Antibody mutations against a birch Olee1-like protein

The target is the Olee1-like protein of silver birch, Betula pendula, and the sequence here may represent one domain of it. The binder is an antibody Fv, with VH and VL each numbered sequentially along the chain shown.

Target sequence: ESRFFVEGKVYCDNCRTQFVTKLSTYMKGAKVSLECRNREGGTLIYSSDSETDKSGTYRIPVDGDHEEEICEIALKKSSDPDCSEVSKDPFLKKSARISLTKNNGISTPVRLANPLGFMKKKPLPECAKALRELGMNPDDVIQ

Starting design: VH: QITLKESGPTLVKPTQTLTLTCTVSGFSLTDYNFHWIRQPPGKALEWLGVIQTKDRKVYNAAFMSRLTITKDNSKNQVVLTMNNMDPVDTATYYCARDGDDSQGLAYWGQGTLVTVSS VL: DIQMTQSPSSLSASVGDRVTITCKASQDVGFLVAWYQQKPGKAPKLLIYDGSSRATGVPDRFSGSGYGTDFTFTISSLQPEDIATYFCQQYFFYPLTFGQGTKLEIK

Computed backbone of the complex, before any changes:
Amino acid sequence: ESRFFVEGKVYCDNCRTQFVTKLSTYMKGAKVSLECRNREGGTLIYSSDSETDKSGTYRIPVDGDHEEEICEIALKKSSDPDCSEVSKDPFLKKSARISLTKNNGISTPVRLANPLGFMKKKPLPECAKALRELGMNPDDVIQ
Amino acid sequence: QITLKESGPTLVKPTQTLTLTCTVSGFSLTDYNFHWIRQPPGKALEWLGVIQTKDRKVYNAAFMSRLTITKDNSKNQVVLTMNNMDPVDTATYYCARDGDDSQGLAYWGQGTLVTVSS
Amino acid sequence: DIQMTQSPSSLSASVGDRVTITCKASQDVGFLVAWYQQKPGKAPKLLIYDGSSRATGVPDRFSGSGYGTDFTFTISSLQPEDIATYFCQQYFFYPLTFGQGTKLEIK
Repeated sequence: ESRFFVEGKVYCDNCRTQFVTKLSTYMKGAKVSLECRNREGGTLIYSSDSETDKSGTYRIPVDGDHEEEICEIALKKSSDPDCSEVSKDPFLKKSARISLTKNNGISTPVRLANPLGFMKKKPLPECAKALRELGMNPDDVIQ
Repeated sequence: QITLKESGPTLVKPTQTLTLTCTVSGFSLTDYNFHWIRQPPGKALEWLGVIQTKDRKVYNAAFMSRLTITKDNSKNQVVLTMNNMDPVDTATYYCARDGDDSQGLAYWGQGTLVTVSS
Repeated sequence: DIQMTQSPSSLSASVGDRVTITCKASQDVGFLVAWYQQKPGKAPKLLIYDGSSRATGVPDRFSGSGYGTDFTFTISSLQPEDIATYFCQQYFFYPLTFGQGTKLEIK
């Protein structure tokens, strides 16, 4: 029977970009959930909760092969009230997806997830310069 | 069936502005990210930028000063505008869309060769 | 910007051979690497995403592995239709960047 461990990091999205930048900081004590849903109706098939350690890393044990499901990491609760907003943009859900099957060629039981970020209420003052250097208009951050 | 097709001029003079249109079908334009990528003859692919949902844009900083990506949802079109073209900008230009399950570029147009010469 | 360096730049092999191409990222990109096949005059075709997952319809002979900075793409038994140039690409950090390509030929 398949057994996996999902590992990922949670960051504070200091610039409200929903991708990691040099101004992102990892969050201890953030709560996350692994949620696997069927592809047809979106029915929740599997769910498991976890919390990040001092490095901002969570680890979720997972039983079974979930090849036929869409599995996502959901941000549940921030440990920082000033950095607690979760994006509702459906496009950003793709960055939360994770493949939980032995049929993907990965020999170890650890499956690595993309970093996910709670958003800061206001972008840091340093964000405008950092985003221009990156190739992004600072006015295009998530409002 | 998901399709993307690039259209626009194939010859541009130096200093002119290039406008390329990517016409899409088989899916809703509003729910996906669209990338522009170019490939100079015999060289590696170069990522130019992305337009995401709600028109959020990230450009390659090397091109940012002369590059604009927009979309027109009513026409199912994504548009690349690139100012001040130079012979080094000669390349095949592609539009591409991410996949349903990942950010890998699962769908590409056929590409259009743009030659910049006087 | 993250540089993706492929090795080798070109490769000649026989039908049935195991072919391996590597890609090294200049910074840790986690597992967010894709591999593309490009035939002459055609657009790239996605073969592998998220380091090791095969795209829909891609034959089992194609595989990928790696994490961090070192990534490997393998064709387990080369077929005549696999003649192409292969590219890796990272999508962890903006700007997205591609390897310079590996041209694969049949002996």

The site is built mostly from loops, with some strand and helix. It offers hydrophobic side chains such as F19, V20, F91, I106, L112 and M136, alongside the positively charged K93, K94 and R97. All structures and outcomes below are computed rather than measured, so real binding may differ. Each mutant is compared with the baseline, the best design up to that point.

1. What happens when the starting design takes VH K54->G and VH V58->I, both in CDR-H2? Result: the mutant is predicted to bind far better and becomes the baseline. VH I58 lies against target F19 and M136, as valine did, while position 54 makes no lasting target contact in either form. Elsewhere, VH R56 gains target F19 and VL S53 gains target I106. Isoleucine may fill the hydrophobic patch more fully, or glycine may let the loop settle differently, but this pair cannot separate the two.

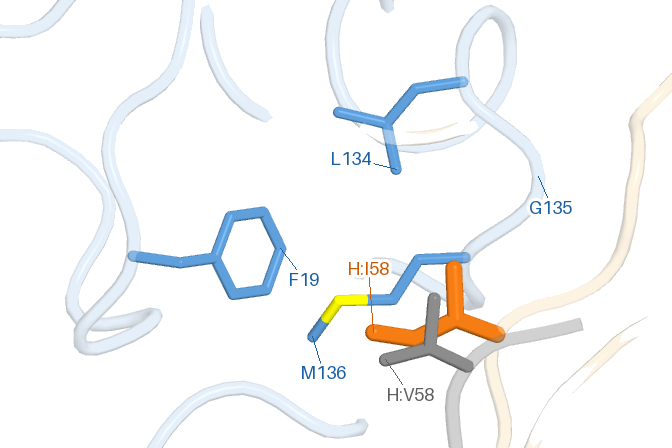
VH V58->I beside target F19, L134, G135 and M136, with the old side chain gray, the new one orange and target residues blue. Dashes in these pictures mark polar contacts in a single prediction; a bond that most other predictions lack is treated as absent in the text.

2. Suppose VH I58->V restores the valine, alongside VL F93->Y in CDR-L3: where does the mutant rank? Result: about level with the baseline, which stays. Valine still meets target F19 and M136, and tyrosine adds target T21 to the contact with V20. VH R56 trades its contacts with target T17, F19 and M136 for I142. Unless tyrosine masks a loss, the extra carbon of isoleucine probably does not explain the earlier large gain by itself.

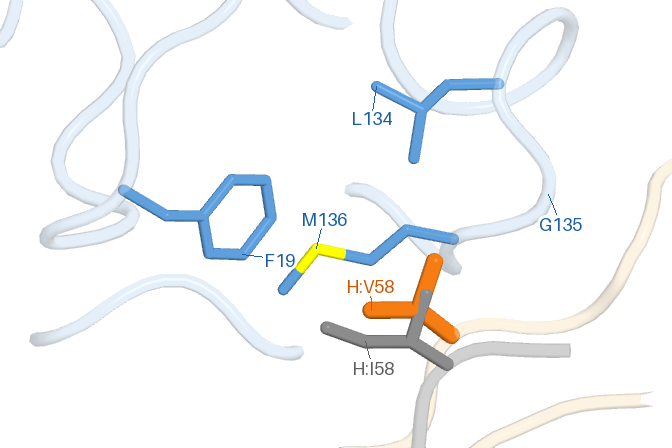
VH I58->V with target F19, L134, G135 and M136.

3. What does a charge reversal in CDR-H3, VH D98->R, do together with VL F93->Y? Result: predicted binding is essentially unchanged, and neither mutation is kept. VH D98 formed a salt bridge with target K94, whereas arginine finds no regular partner. VL Y93 extends from target V20 to T21 and K22. Either the salt bridge contributes little, or the added contacts offset its loss.

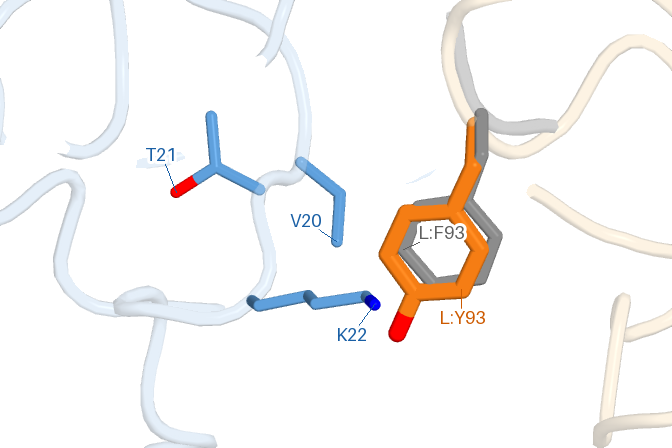
VL F93->Y near target V20, T21 and K22.

4. How do two added aspartates fare, VH Y32->D in CDR-H1 and VH G99->D in CDR-H3? Result: the mutant ranks lower and is set aside. VH Y32 only grazed target K94, while D32 forms salt bridges with both K93 and K94. VH position 99 keeps its backbone hydrogen bond to target K94. However, VH R97 now sits near the like charge of target K93, VH R56 loses target D140, and VH I58 loses target M136. These costs, perhaps with that of stripping water from the carboxylates, may outweigh the new bridges.

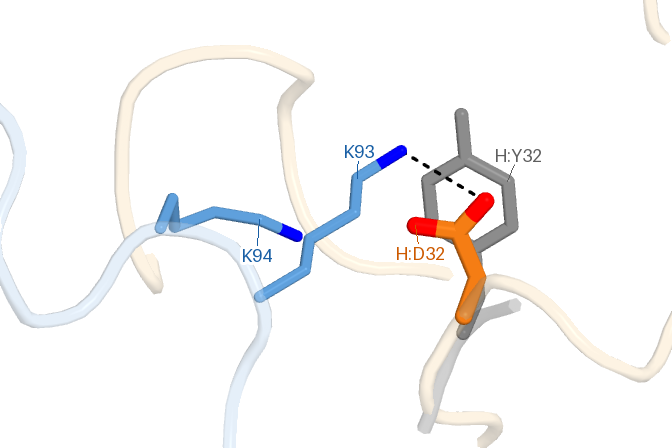
VH Y32->D with target K93 and K94.

5. What if VH D98->R is paired with VL S53->N in CDR-L2? Result: the ranking hardly moves, so the baseline stands. Asparagine rests against target I106 just as serine did, and the salt bridge from VH position 98 to target K94 disappears again. VH T53 gains a hydrogen bond to the backbone of target F91. Two level results with arginine suggest that this bridge is dispensable.

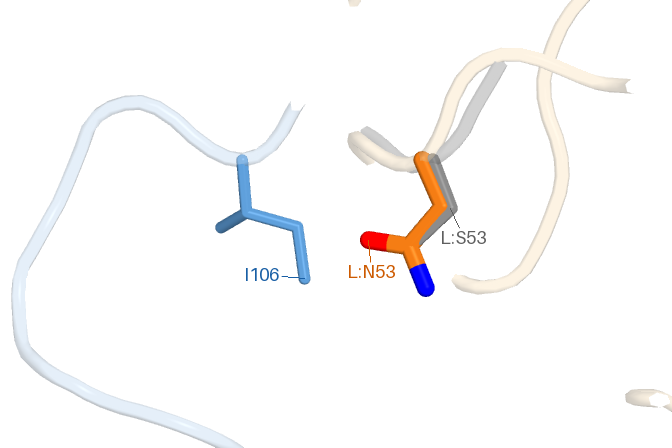
VL S53->N next to target I106.

6. What comes of adding a ring in CDR-H1 with VH N33->Y and removing one in CDR-L1 with VL F31->I? Result: this mutant is predicted to bind worse, and both mutations are dropped. VL F31 spread across target L112, A113 and N114, but isoleucine reaches only L112. VH N33 had no consistent contact in the baseline, and tyrosine merely brushes target L92. A flat ring plausibly covers the stretch around target A113 better than a branched side chain, though the bulkier VH residue could share the blame.

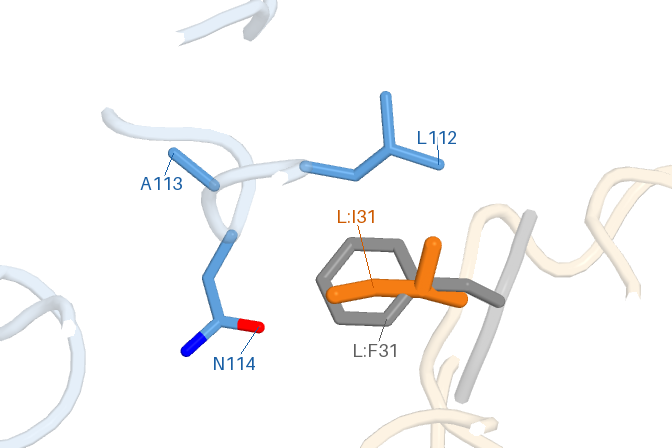
VL F31->I with target L112, A113 and N114.

7. Where do VH Q52->S in CDR-H2 and VL F92->M in CDR-L3 leave the design? Result: it ranks far lower, and the baseline is retained. VL F92 lay against target V20 and P115, while methionine leaves both and only skims target K94. VH S52 meets target F91, where the baseline glutamine had no stable contact. The antibody shifts on the target, and VH R56 loses target F19, M136 and D140. That rearrangement may explain the fall, but either mutation could have caused it.

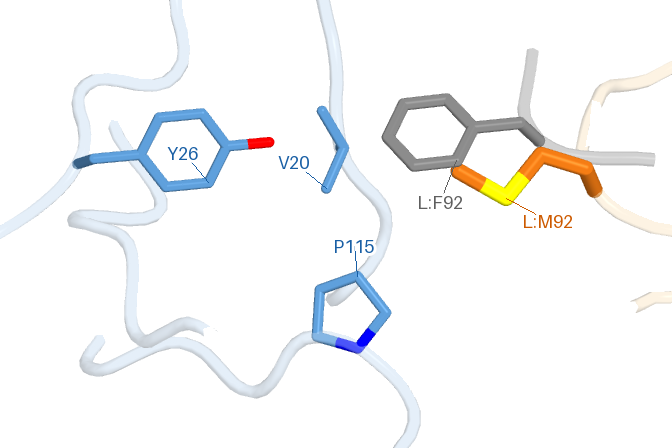
VL F92->M near target V20, Y26 and P115.

8. Does removing a side chain with VH N33->G, together with VL F93->Y, change the prediction? Result: hardly at all, and neither is carried forward. VH position 33 has no settled target contact before or after. VL Y93 again touches target T21 as well as V20, and VL Y94 picks up target L134. With different partner mutations, this tyrosine keeps adding contact without lifting the rank.

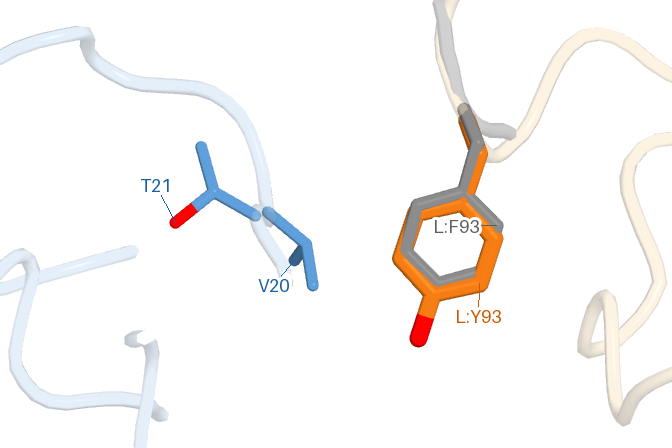
VL F93->Y beside target V20 and T21.

9. What follows from VL S52->P in CDR-L2 combined with VL F92->L? Result: the mutant is predicted to bind better, and both mutations enter the baseline. Serine only grazed target G105 and I106, whereas proline settles against I106. Leucine keeps target V20 but gives up P115. VH D101 gains a salt bridge with target K93 and VH T53 a hydrogen bond to the backbone of target F91, while VL S53 loses target I106. Proline's rigid, nonpolar ring may suit that isoleucine, although the credit belongs to the pair. VL position 92 evidently need not be aromatic.

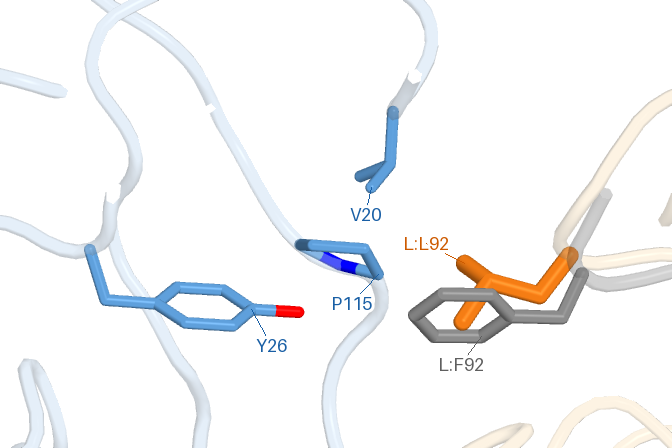
VL F92->L with target V20, Y26 and P115.

10. How does the design respond to VH K57->L in CDR-H2 and VH L105->V in CDR-H3? Result: it ranks about the same, leaving the baseline in place. Lysine and leucine at VH position 57 both just skirt target G135, M136 and D140, and VH position 105 has no persistent contact either way. A few contacts fade elsewhere, including VL P52 with target I106. The peripheral role of both mutated positions probably explains their tolerance.

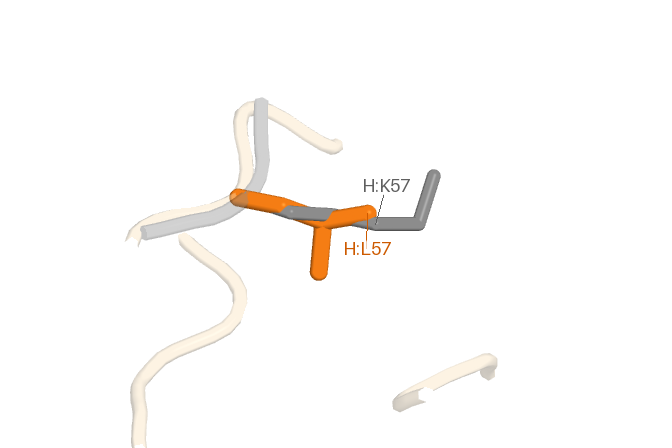
VH K57->L, with no target residue near enough to be drawn.

11. And if VH K57->L comes with VL G30->I in CDR-L1? Result: predicted binding stays about level, and the mutant is not adopted. Glycine offered no regular contact, while isoleucine reaches target K9 and Y26. VH L57 remains at the fringe of target G135 and M136. Meanwhile VH I58 and M64 lose target M136, and a salt bridge from VH D98 to target K94 replaces the one from VH D101 to target K93. The gains and losses may cancel.

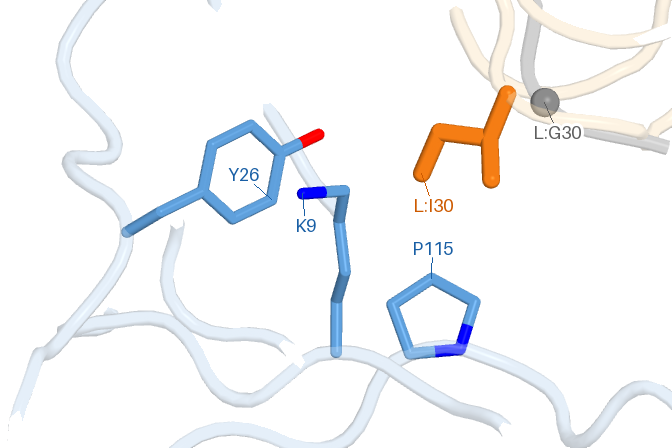
VL G30->I near target K9, Y26 and P115.

12. What is the effect of VH R56->N in CDR-H2 with VL P52->G? Result: the mutant is predicted to bind far worse and is discarded. In the baseline, VH R56 hydrogen bonds to the backbone of target T17 and lies along target F19, M136 and D140, while VL P52 touches target I106. The mutant cannot be placed reliably on the target, so its contacts are unknown. Asparagine is probably too short to span arginine's partners, and glycine may loosen CDR-L2, but their separate costs remain unresolved.

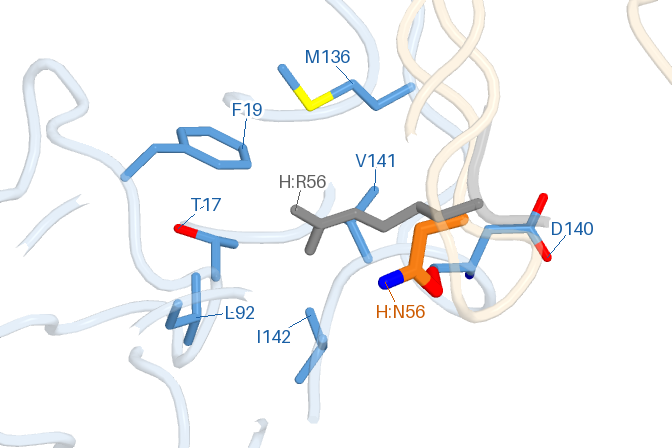
VH R56->N among target residues including T17, F19, M136, D140 and I142.

13. How does VH Q52->F perform in combination with VL G30->I? Result: the mutant ranks slightly higher and takes over as the baseline. Neither old residue held a consistent contact. Now VH F52 meets target F19, and VL I30 meets target K9 and P115. VH I58 extends to target L134 and G135, while VH R56 exchanges target F19 for I142. Added nonpolar packing may account for the small gain. Since VL G30->I brought no rise in mutant 11, the phenylalanine is a tempting explanation, but it has not been tested alone.

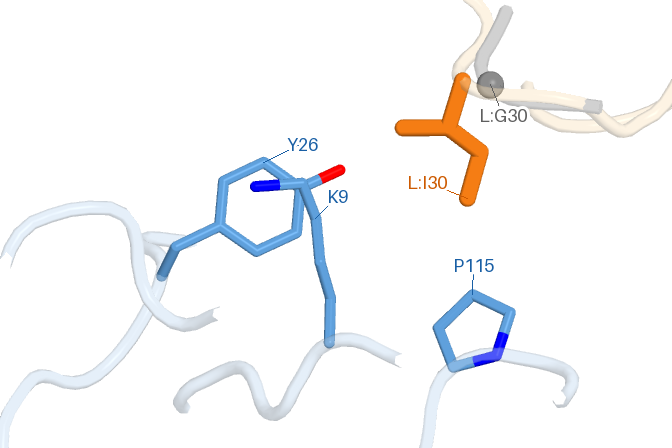
VL G30->I with target K9, Y26 and P115.

14. On this baseline, what do VH I58->V and VL F93->Y do? Result: there is no clear change in rank, so isoleucine and phenylalanine stay. Valine keeps target F19 and M136 but loses L134 and G135. Both rings at VL position 93 touch target V20 and T21. As in mutant 2, these conservative exchanges seem to preserve the packing that matters.

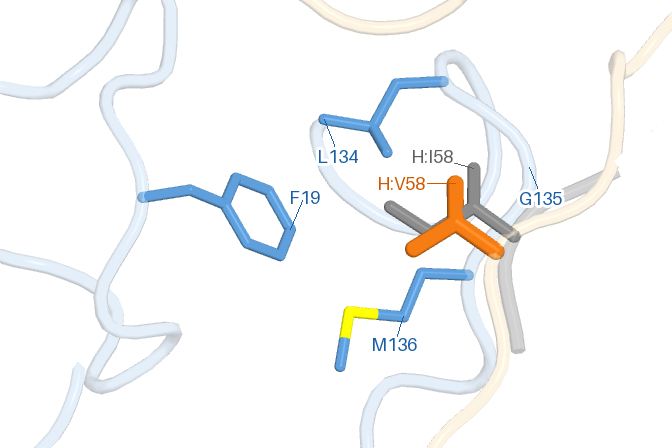
VH I58->V beside target F19, L134, G135 and M136.

15. What about VH D100->L in CDR-H3 together with VL P52->Y? Result: the mutant is predicted to bind about as well as the baseline, which is kept. VH position 100 hydrogen bonds to target K93 through its own backbone, so leucine preserves the bond. VL P52 only brushes target I106 and L112 in this baseline, whereas tyrosine lies against I106, T108 and L112 and hydrogen bonds to the L112 backbone. However, VH F52 loses target F19 and VL I30 loses target K9 and P115, which may offset the gain.

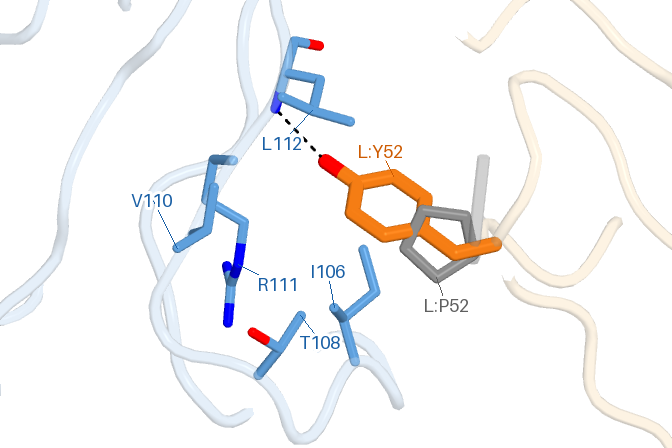
VL P52->Y with target I106, T108, V110, R111 and L112.

The best design overall is mutant 13, which is predicted to bind far better than the start and has a confidently modelled interface. It carries VH Q52->F, K54->G and V58->I, and VL G30->I, S52->P and F92->L.

Final design: VH: QITLKESGPTLVKPTQTLTLTCTVSGFSLTDYNFHWIRQPPGKALEWLGVIFTGDRKIYNAAFMSRLTITKDNSKNQVVLTMNNMDPVDTATYYCARDGDDSQGLAYWGQGTLVTVSS VL: DIQMTQSPSSLSASVGDRVTITCKASQDVIFLVAWYQQKPGKAPKLLIYDGPSRATGVPDRFSGSGYGTDFTFTISSLQPEDIATYFCQQYLFYPLTFGQGTKLEIK

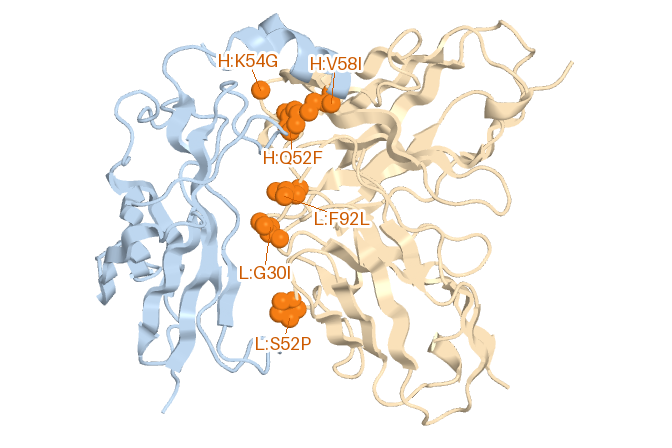
The whole final complex, with the target pale blue, the binder pale orange and side chains that differ from the start as orange spheres.

So what does this target want? The predictions favor nonpolar cover for target F19 and M136, supplied by isoleucine or valine at VH 58, with VH F52 and VL Y94 also meeting F19. They favor glycine at VH 54 and a long arginine at VH 56 reaching the target T17 backbone, though both inferences rest on paired mutations. In VL, they favor a ring at 31 over target L112 and A113, leucine at 92 and either phenylalanine or tyrosine at 93 against target V20, and proline or tyrosine at 52 beside target I106. Isoleucine also fits at VL 30.

The combinations to avoid are those that shorten VH R56 while putting glycine at VL 52, pair serine at VH 52 with methionine at VL 92, or remove the VL F31 ring while enlarging VH 33. Extra aspartates aimed at target K93 and K94 are also disfavored. On this surface, a new salt bridge or extra contact does not by itself raise predicted binding, and it must be weighed against the packing lost elsewhere.